Antibody substitutions against a universal stress protein

Target, universal stress protein from Aciditerrimonas ferrireducens: MFDRVVVGTDGSERARRAVDLAAEVARRFGAALELVTVVPERDAIGVVGASVAVADPTGSTALRKAAALEALEALAKELSGLEVRCHVESGSAAEGILKVAEAVGADCIVVGNRGMTGARRVLGSVPATVAHHAPCHVLVAKTDSD

Starting antibody Fv, with heavy (HC) and light (LC) chains each numbered sequentially: VH: EVQLEQSGAELMKPGASVKISCKATGYTLKPGPVEWIKQRPGHSLEWIGEIIPFLDSKYYNEKVKGKVTFTADASSNTAYMQLSSLTSEDSAVYYCARSIRNQNYWGQGTTLTVSS VL: DIELTQSPATLSVTPGDSVSLSCRASQSIGRALHWYQQKSHESPRLLIKYTDRRLSGIPSRFSGSGSGTDFTLSINSVETEDFGVYFCQQYHHQSYTFGGGTKLDIK

The two are predicted to dock like this:
């Protein structure tokens, strides 16, 4: 039924529960697992120029992406018996997950039932946005503690 | 019907660089990784790496780090593999391949001969 | 790197025979193993993914089994178009390697 499963993770324990569910689904179907971390774009450092892209002059997004990739690769090594790929995107979490899902030809996206912490886009909005716009099946993982 | 068409055979000198292309054609072109495989005469297959064109994501076998560069042109459905600093060890047939759902597609292969 | 050892190196059979081809991994790879066929002067073709999942269009006489370190490709009643070289491939932990191949020859 499934050949490619995408799952988003921010490294939190809640996201790990979604990853573990996605891995089990992938094992059951013999599917590839596509791990996605989306790092936020930073706002410009004091609005000083005409372009927000220029406002990341130190490459801090690149450093965050490299750190995220290292974390994903460590997680992938813990997931035995699977074909695993690691993807790091920047921007909105839902958009990054959907972009990877489209690009790899995913037939299942796994998301947690709660969003990431922090900005307003993480308060339940990520699973809702993904479910609304997904090009494929969406599995919402129960990640609640207690 | 999806087909993978590779560029033609190459005869190269040591130290040169070469770029091999892999163009996908067909009614239904689906996203997904483009994989590259090497086969020397009398040897098994060797995975070189892969590129995901729409993400421009690239994964290389550690053995080819620094030797191989992948690029892609998603608008023409063409992936490229460049080999640099050629040696006789690079003489082989090179394949591109794609797995899309429960289907597997291979290019016809590109023969590279590196001769002093 | 995970090493795959295929045996036998060559297997000579008559059409109609049933055969089993072995692939052994140097360490456990779970079920992360593919089987490929390559006929003379042709590109490889994926037959079976994830130990036992036949691709579309692959005849049912091909089947795969195993887990961990020991894997088998079985061909029930070999046909003339089945002669060629068979490769196993592992993809455990994003470490992709192929076995040395088993040549299936006509006796």

All structures and binding effects here are computed predictions, not experimental findings.

1. Problem: The backbone of HC S99 (CDR-H3) hydrogen-bonds to target R4, and LC Q94 (CDR-L3) to the backbone of target V84. Does HC S99Q/LC Q94I enhance binding over the starting design? Solution: No, predicted binding falls. Both bonds disappear, and LC H93 leaves target K77. Isoleucine lacks glutamine's hydrogen-bonding amide, though either substitution could be responsible.

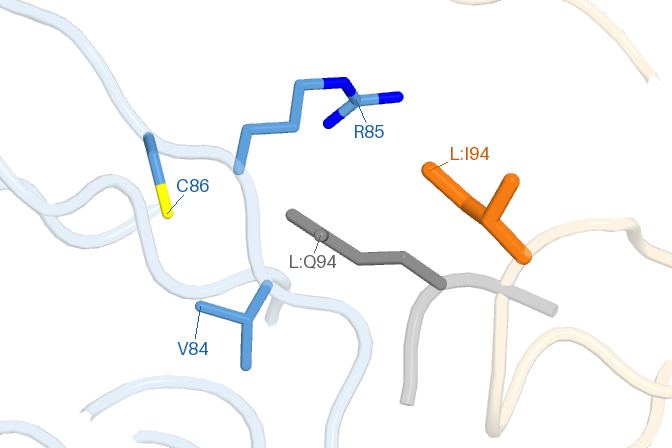
LC Q94I near target V84, R85 and C86, with the old side chain gray, the new one orange and target residues blue. The close-ups each come from a single predicted structure, whose polar contacts are dashed; the description keeps to bonds found in a majority of the models.

2. Problem: LC A32 (CDR-L1) rests against target G81. Evaluate LC A32T against the starting design. Solution: It probably outperforms it and is carried forward. Threonine meets target L82, whose backbone now hydrogen-bonds to LC H93, while LC Y96 reaches target E83. The slightly larger side chain may seat this target loop better.

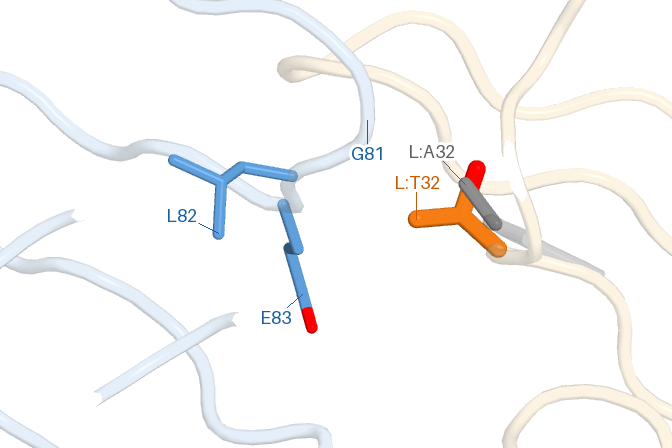
LC A32T beside target G81, L82 and E83.

3. Problem: HC F54 (CDR-H2) contacts target A103, and LC R53 (CDR-L2) hydrogen-bonds to the backbone of target F29. Is HC F54G/LC R53M a tighter or looser binder than the best design so far? Solution: Tighter, by prediction, and both substitutions stay. Glycine only grazes target K99, and methionine target F29. LC H93 gains a backbone bond to target V84, but the local contacts do not explain the improvement.

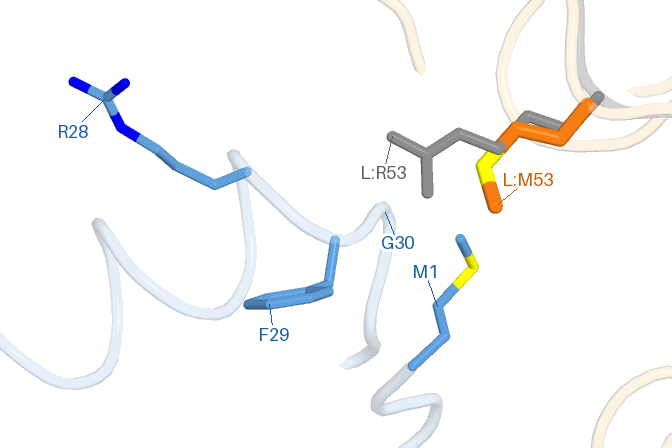
LC R53M near target R28, F29 and G30.

4. Problem: In CDR-L3, LC H92 hydrogen-bonds to the backbone of target G81, and LC Q94 brushes target V84 and R85. Where does LC H92R/Q94V land relative to the best design so far? Solution: Far below it in the predictions. Arginine makes only glancing contacts, valine none that persist, and LC H93 loses its bonds to target A76, L79 and L82. Changing both neighbors probably unsettles H93.

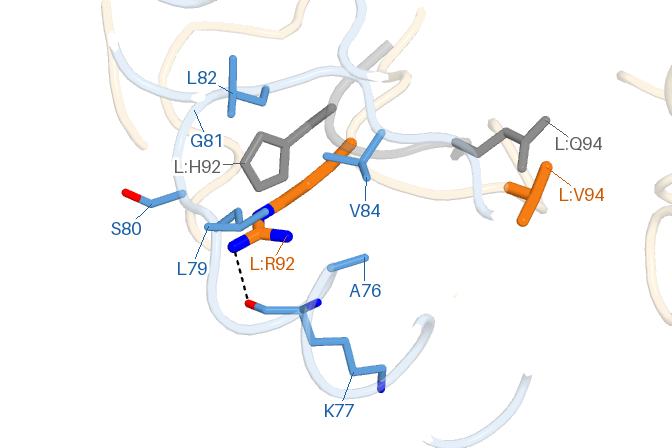
LC H92R/Q94V beside target K77, G81, L82 and V84.

5. Problem: HC E50 (CDR-H2) forms a salt bridge with target R85, while LC M53 skims target F29. If built, would HC E50S/LC M53I beat the best design so far? Solution: Probably not; they would be about even. Serine gives up the bridge, and isoleucine remains peripheral. HC I52 and Y59 close against target R85, perhaps compensating. Neither substitution is kept.

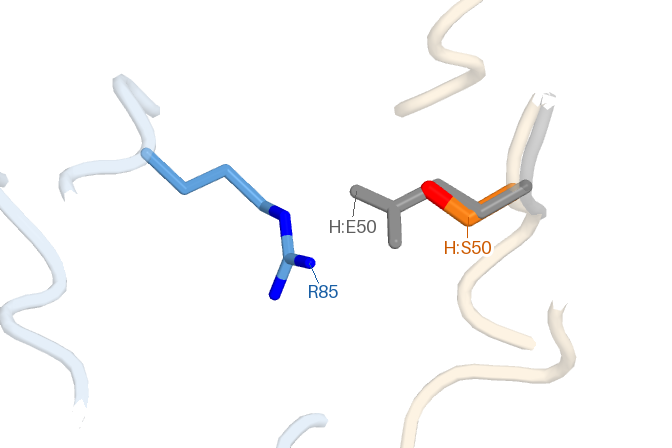
HC E50S beside target R85.

6. Problem: HC G32 (CDR-H1) shares a backbone hydrogen bond with target A103, and LC Y50 (CDR-L2) bonds to the backbone of target R27. Does HC G32T/LC Y50F enhance binding over the best design so far? Solution: No, modelled binding drops. Threonine loses the A103 bond. Phenylalanine lies against target R27 and G30 but has no hydroxyl to donate. Either loss could matter.

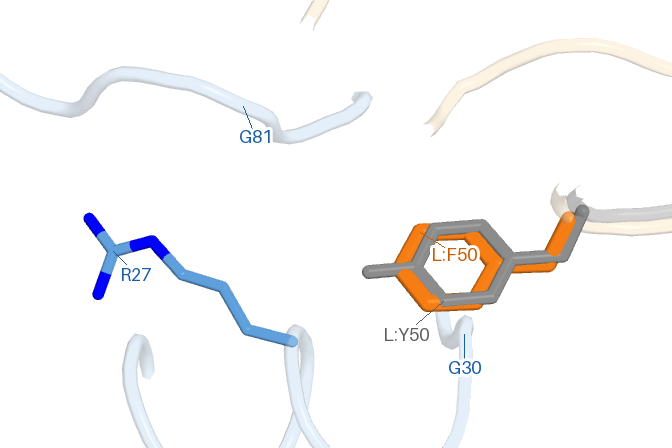
LC Y50F near target R27, G30 and G81.

7. Problem: In CDR-H1, HC P31 touches target A103, and HC P33 touches target R4 and R85. Evaluate HC P31R/P33A against the best design so far. Solution: It probably outperforms that design and replaces it. Arginine forms a salt bridge with target E102. Alanine largely withdraws, while HC I52 and Y59 meet target R85. Charge pairing and extra room may both help.

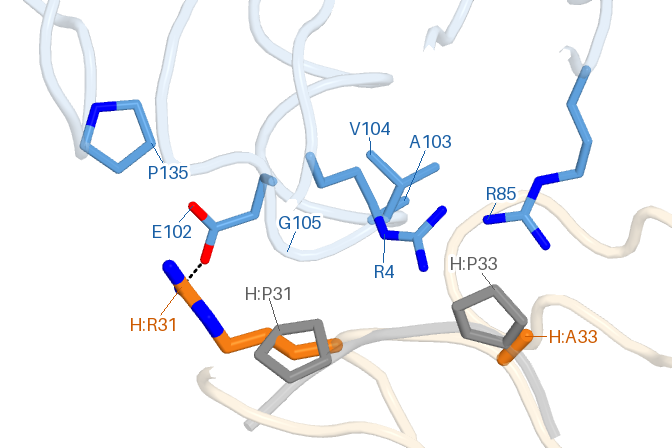
HC P31R/P33A near target R4, R85, E102 and A103.

8. Problem: HC K30 (CDR-H1) skims target E102 and A103, and HC S99 now has no lasting target contact. Is HC K30N/S99D tighter or looser than the best design so far? Solution: Neither; predicted affinity is similar, and the pair is dropped. Both positions stay peripheral. Elsewhere, gains such as HC E35 pairing with target R85 may offset losses such as the LC Y50 bond to target R27.

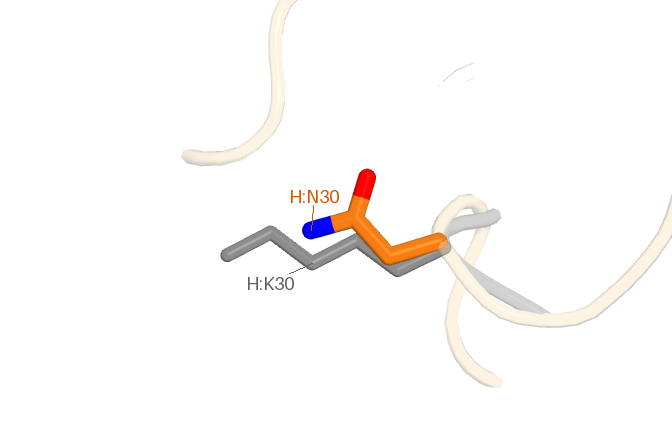
HC K30N, with no target residue close enough to draw.

9. Problem: HC I52 (CDR-H2) nestles against target R85, A103 and V104. LC H93 hydrogen-bonds to the backbones of target A76, L79, L82 and V84. Where does HC I52P/LC H93K land relative to the best design so far? Solution: Far below it, as modelled. Proline loses R85. Lysine keeps the main-chain bonds to L82 and V84 but trades A76 and L79 for target K77. It probably cannot mimic histidine's ring, though proline may share the blame.

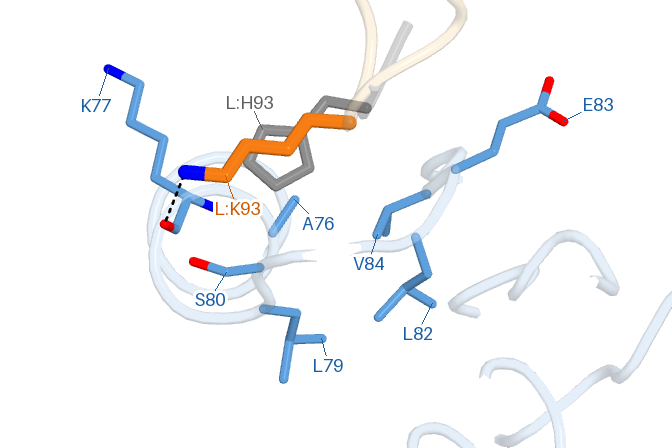
LC H93K near target A76, K77, L79, L82 and V84.

10. Problem: HC K30 lies at the fringe of target E102 and A103. If built, would HC K30N alone beat the best design so far? Solution: Probably not; a tie is expected, so lysine stays. Asparagine is just as marginal, suggesting that the positive charge contributes little here.

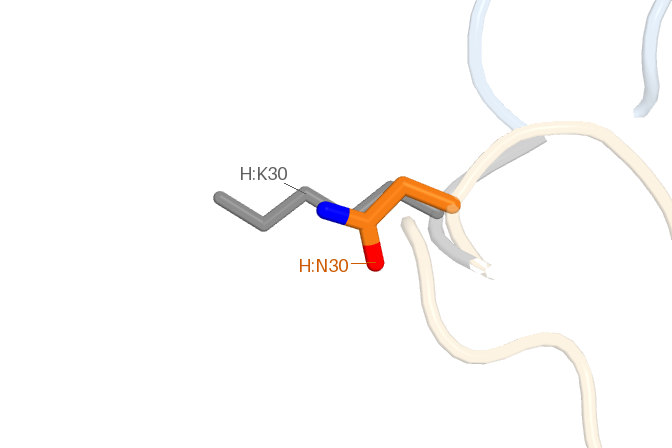
HC K30N, with no target residue within drawing range.

11. Problem: HC I52 contacts target R85, A103 and V104, and LC Y50 contacts target R27 and G30. Does HC I52T/LC Y50L enhance binding over the best design so far? Solution: No, predicted binding falls sharply. Threonine retains only A103 and leucine only G30, while HC Y59 releases target R85 and C86. Both smaller side chains probably cover too little surface.

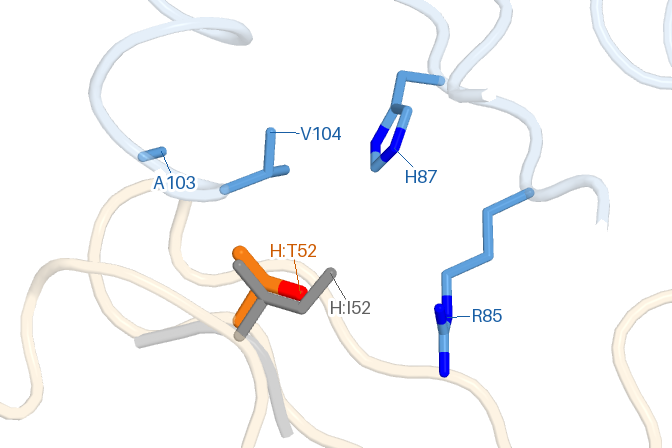
HC I52T near target R85, H87, A103 and V104.

12. Problem: HC G32 bonds to the backbone of target A103, and HC L55 (CDR-H2) sits among target H87, K99, V100 and A103. Evaluate HC G32L/L55W against the best design so far. Solution: It probably underperforms by a wide margin. No reliable binding arrangement emerges, so new contacts cannot be assigned. Added bulk at either position may crowd the target helix.

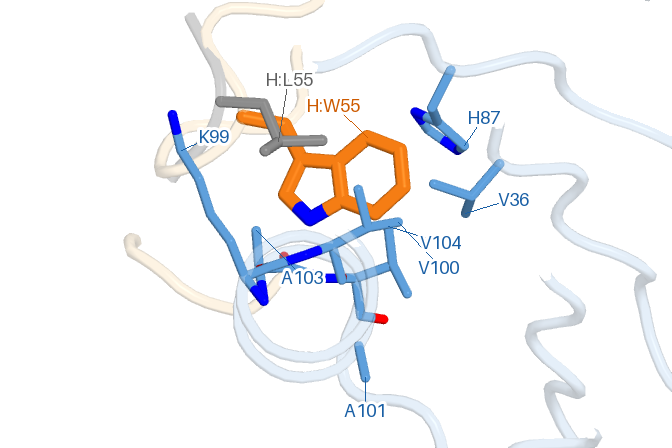
HC L55W laid onto the earlier design's pose, near target H87, K99, V100 and A103.

13. Problem: HC G32 bonds to target A103, while HC Y59 (CDR-H2) leans on target R85 and hydrogen-bonds to the backbone of target C86. Is HC G32V/Y59F tighter or looser than the best design so far? Solution: Much looser, by prediction. Valine preserves the A103 bond. Phenylalanine keeps R85 but loses C86, which implicates the missing hydroxyl, although valine's bulk may also cost something.

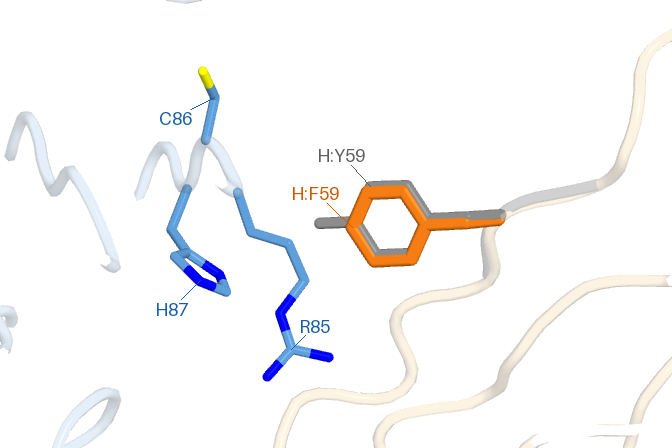
HC Y59F beside target R85, C86 and H87.

14. Problem: LC Q94 rests against target R85. Where does LC Q94E land relative to the best design so far? Solution: Below it in the predictions. Despite arginine's opposite charge, glutamate holds no stable contact, and the bonds from HC Y59 to target C86 and LC H93 to target L79 vanish. Since isoleucine and valine also disengage, a neutral polar side chain seems to suit this position.

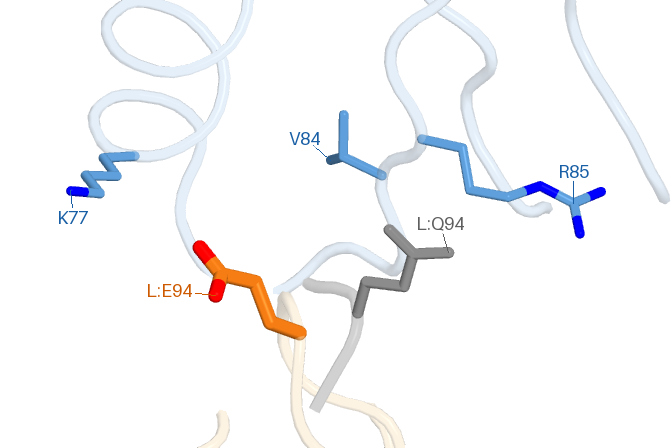
LC Q94E near target K77, V84 and R85.

15. Problem: HC K30 only brushes target E102 and A103. If built, would HC K30M beat the best design so far? Solution: Probably not; they would be roughly level, and lysine remains. Methionine engages no more than lysine or asparagine, consistent with a position at the rim.

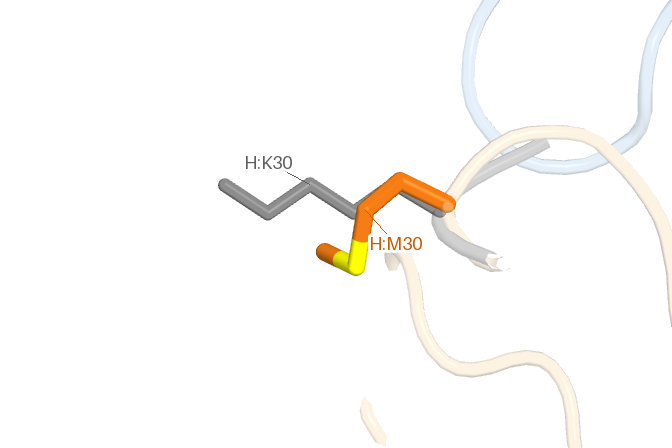
HC K30M, with no target residue near enough to show.

The best design overall is variant 7, which carries HC P31R/P33A/F54G and LC A32T/R53M and is predicted to bind far better than the start: VH: EVQLEQSGAELMKPGASVKISCKATGYTLKRGAVEWIKQRPGHSLEWIGEIIPGLDSKYYNEKVKGKVTFTADASSNTAYMQLSSLTSEDSAVYYCARSIRNQNYWGQGTTLTVSS VL: DIELTQSPATLSVTPGDSVSLSCRASQSIGRTLHWYQQKSHESPRLLIKYTDMRLSGIPSRFSGSGSGTDFTLSINSVETEDFGVYFCQQYHHQSYTFGGGTKLDIK

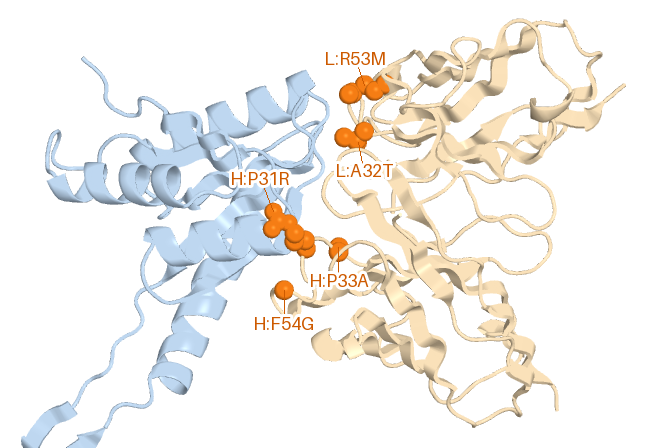
The final complex, with the target pale blue, the binder pale orange and side chains that differ from the start as orange spheres.

The predictions favor a binder that grips the target's exposed backbone from A76 to C86. LC H92 and H93 and the hydroxyl of HC Y59 supply hydrogen bonds there, supported by threonine at LC 32, neutral glutamine at LC 94 and LC Y96 against target E83. Nearby, LC Y50 covers target R27 and G30.

Along the target helix from K99 to V104, they favor medium-sized aliphatic side chains at HC 52 and 55, glycine at HC 32, and arginine at HC 31 facing target E102, with alanine at HC 33. HC 30 tolerates change, and the HC E50 salt bridge, the HC F54 ring and the LC R53 charge appear dispensable.

The predictions disfavor added bulk at HC 32 or 55, a smaller side chain at HC 52, long basic residues replacing the LC histidines, and loss of tyrosine at HC 59 or LC 50, although all were tested only in pairs. The warning against glutamate at LC 94 rests on that substitution alone.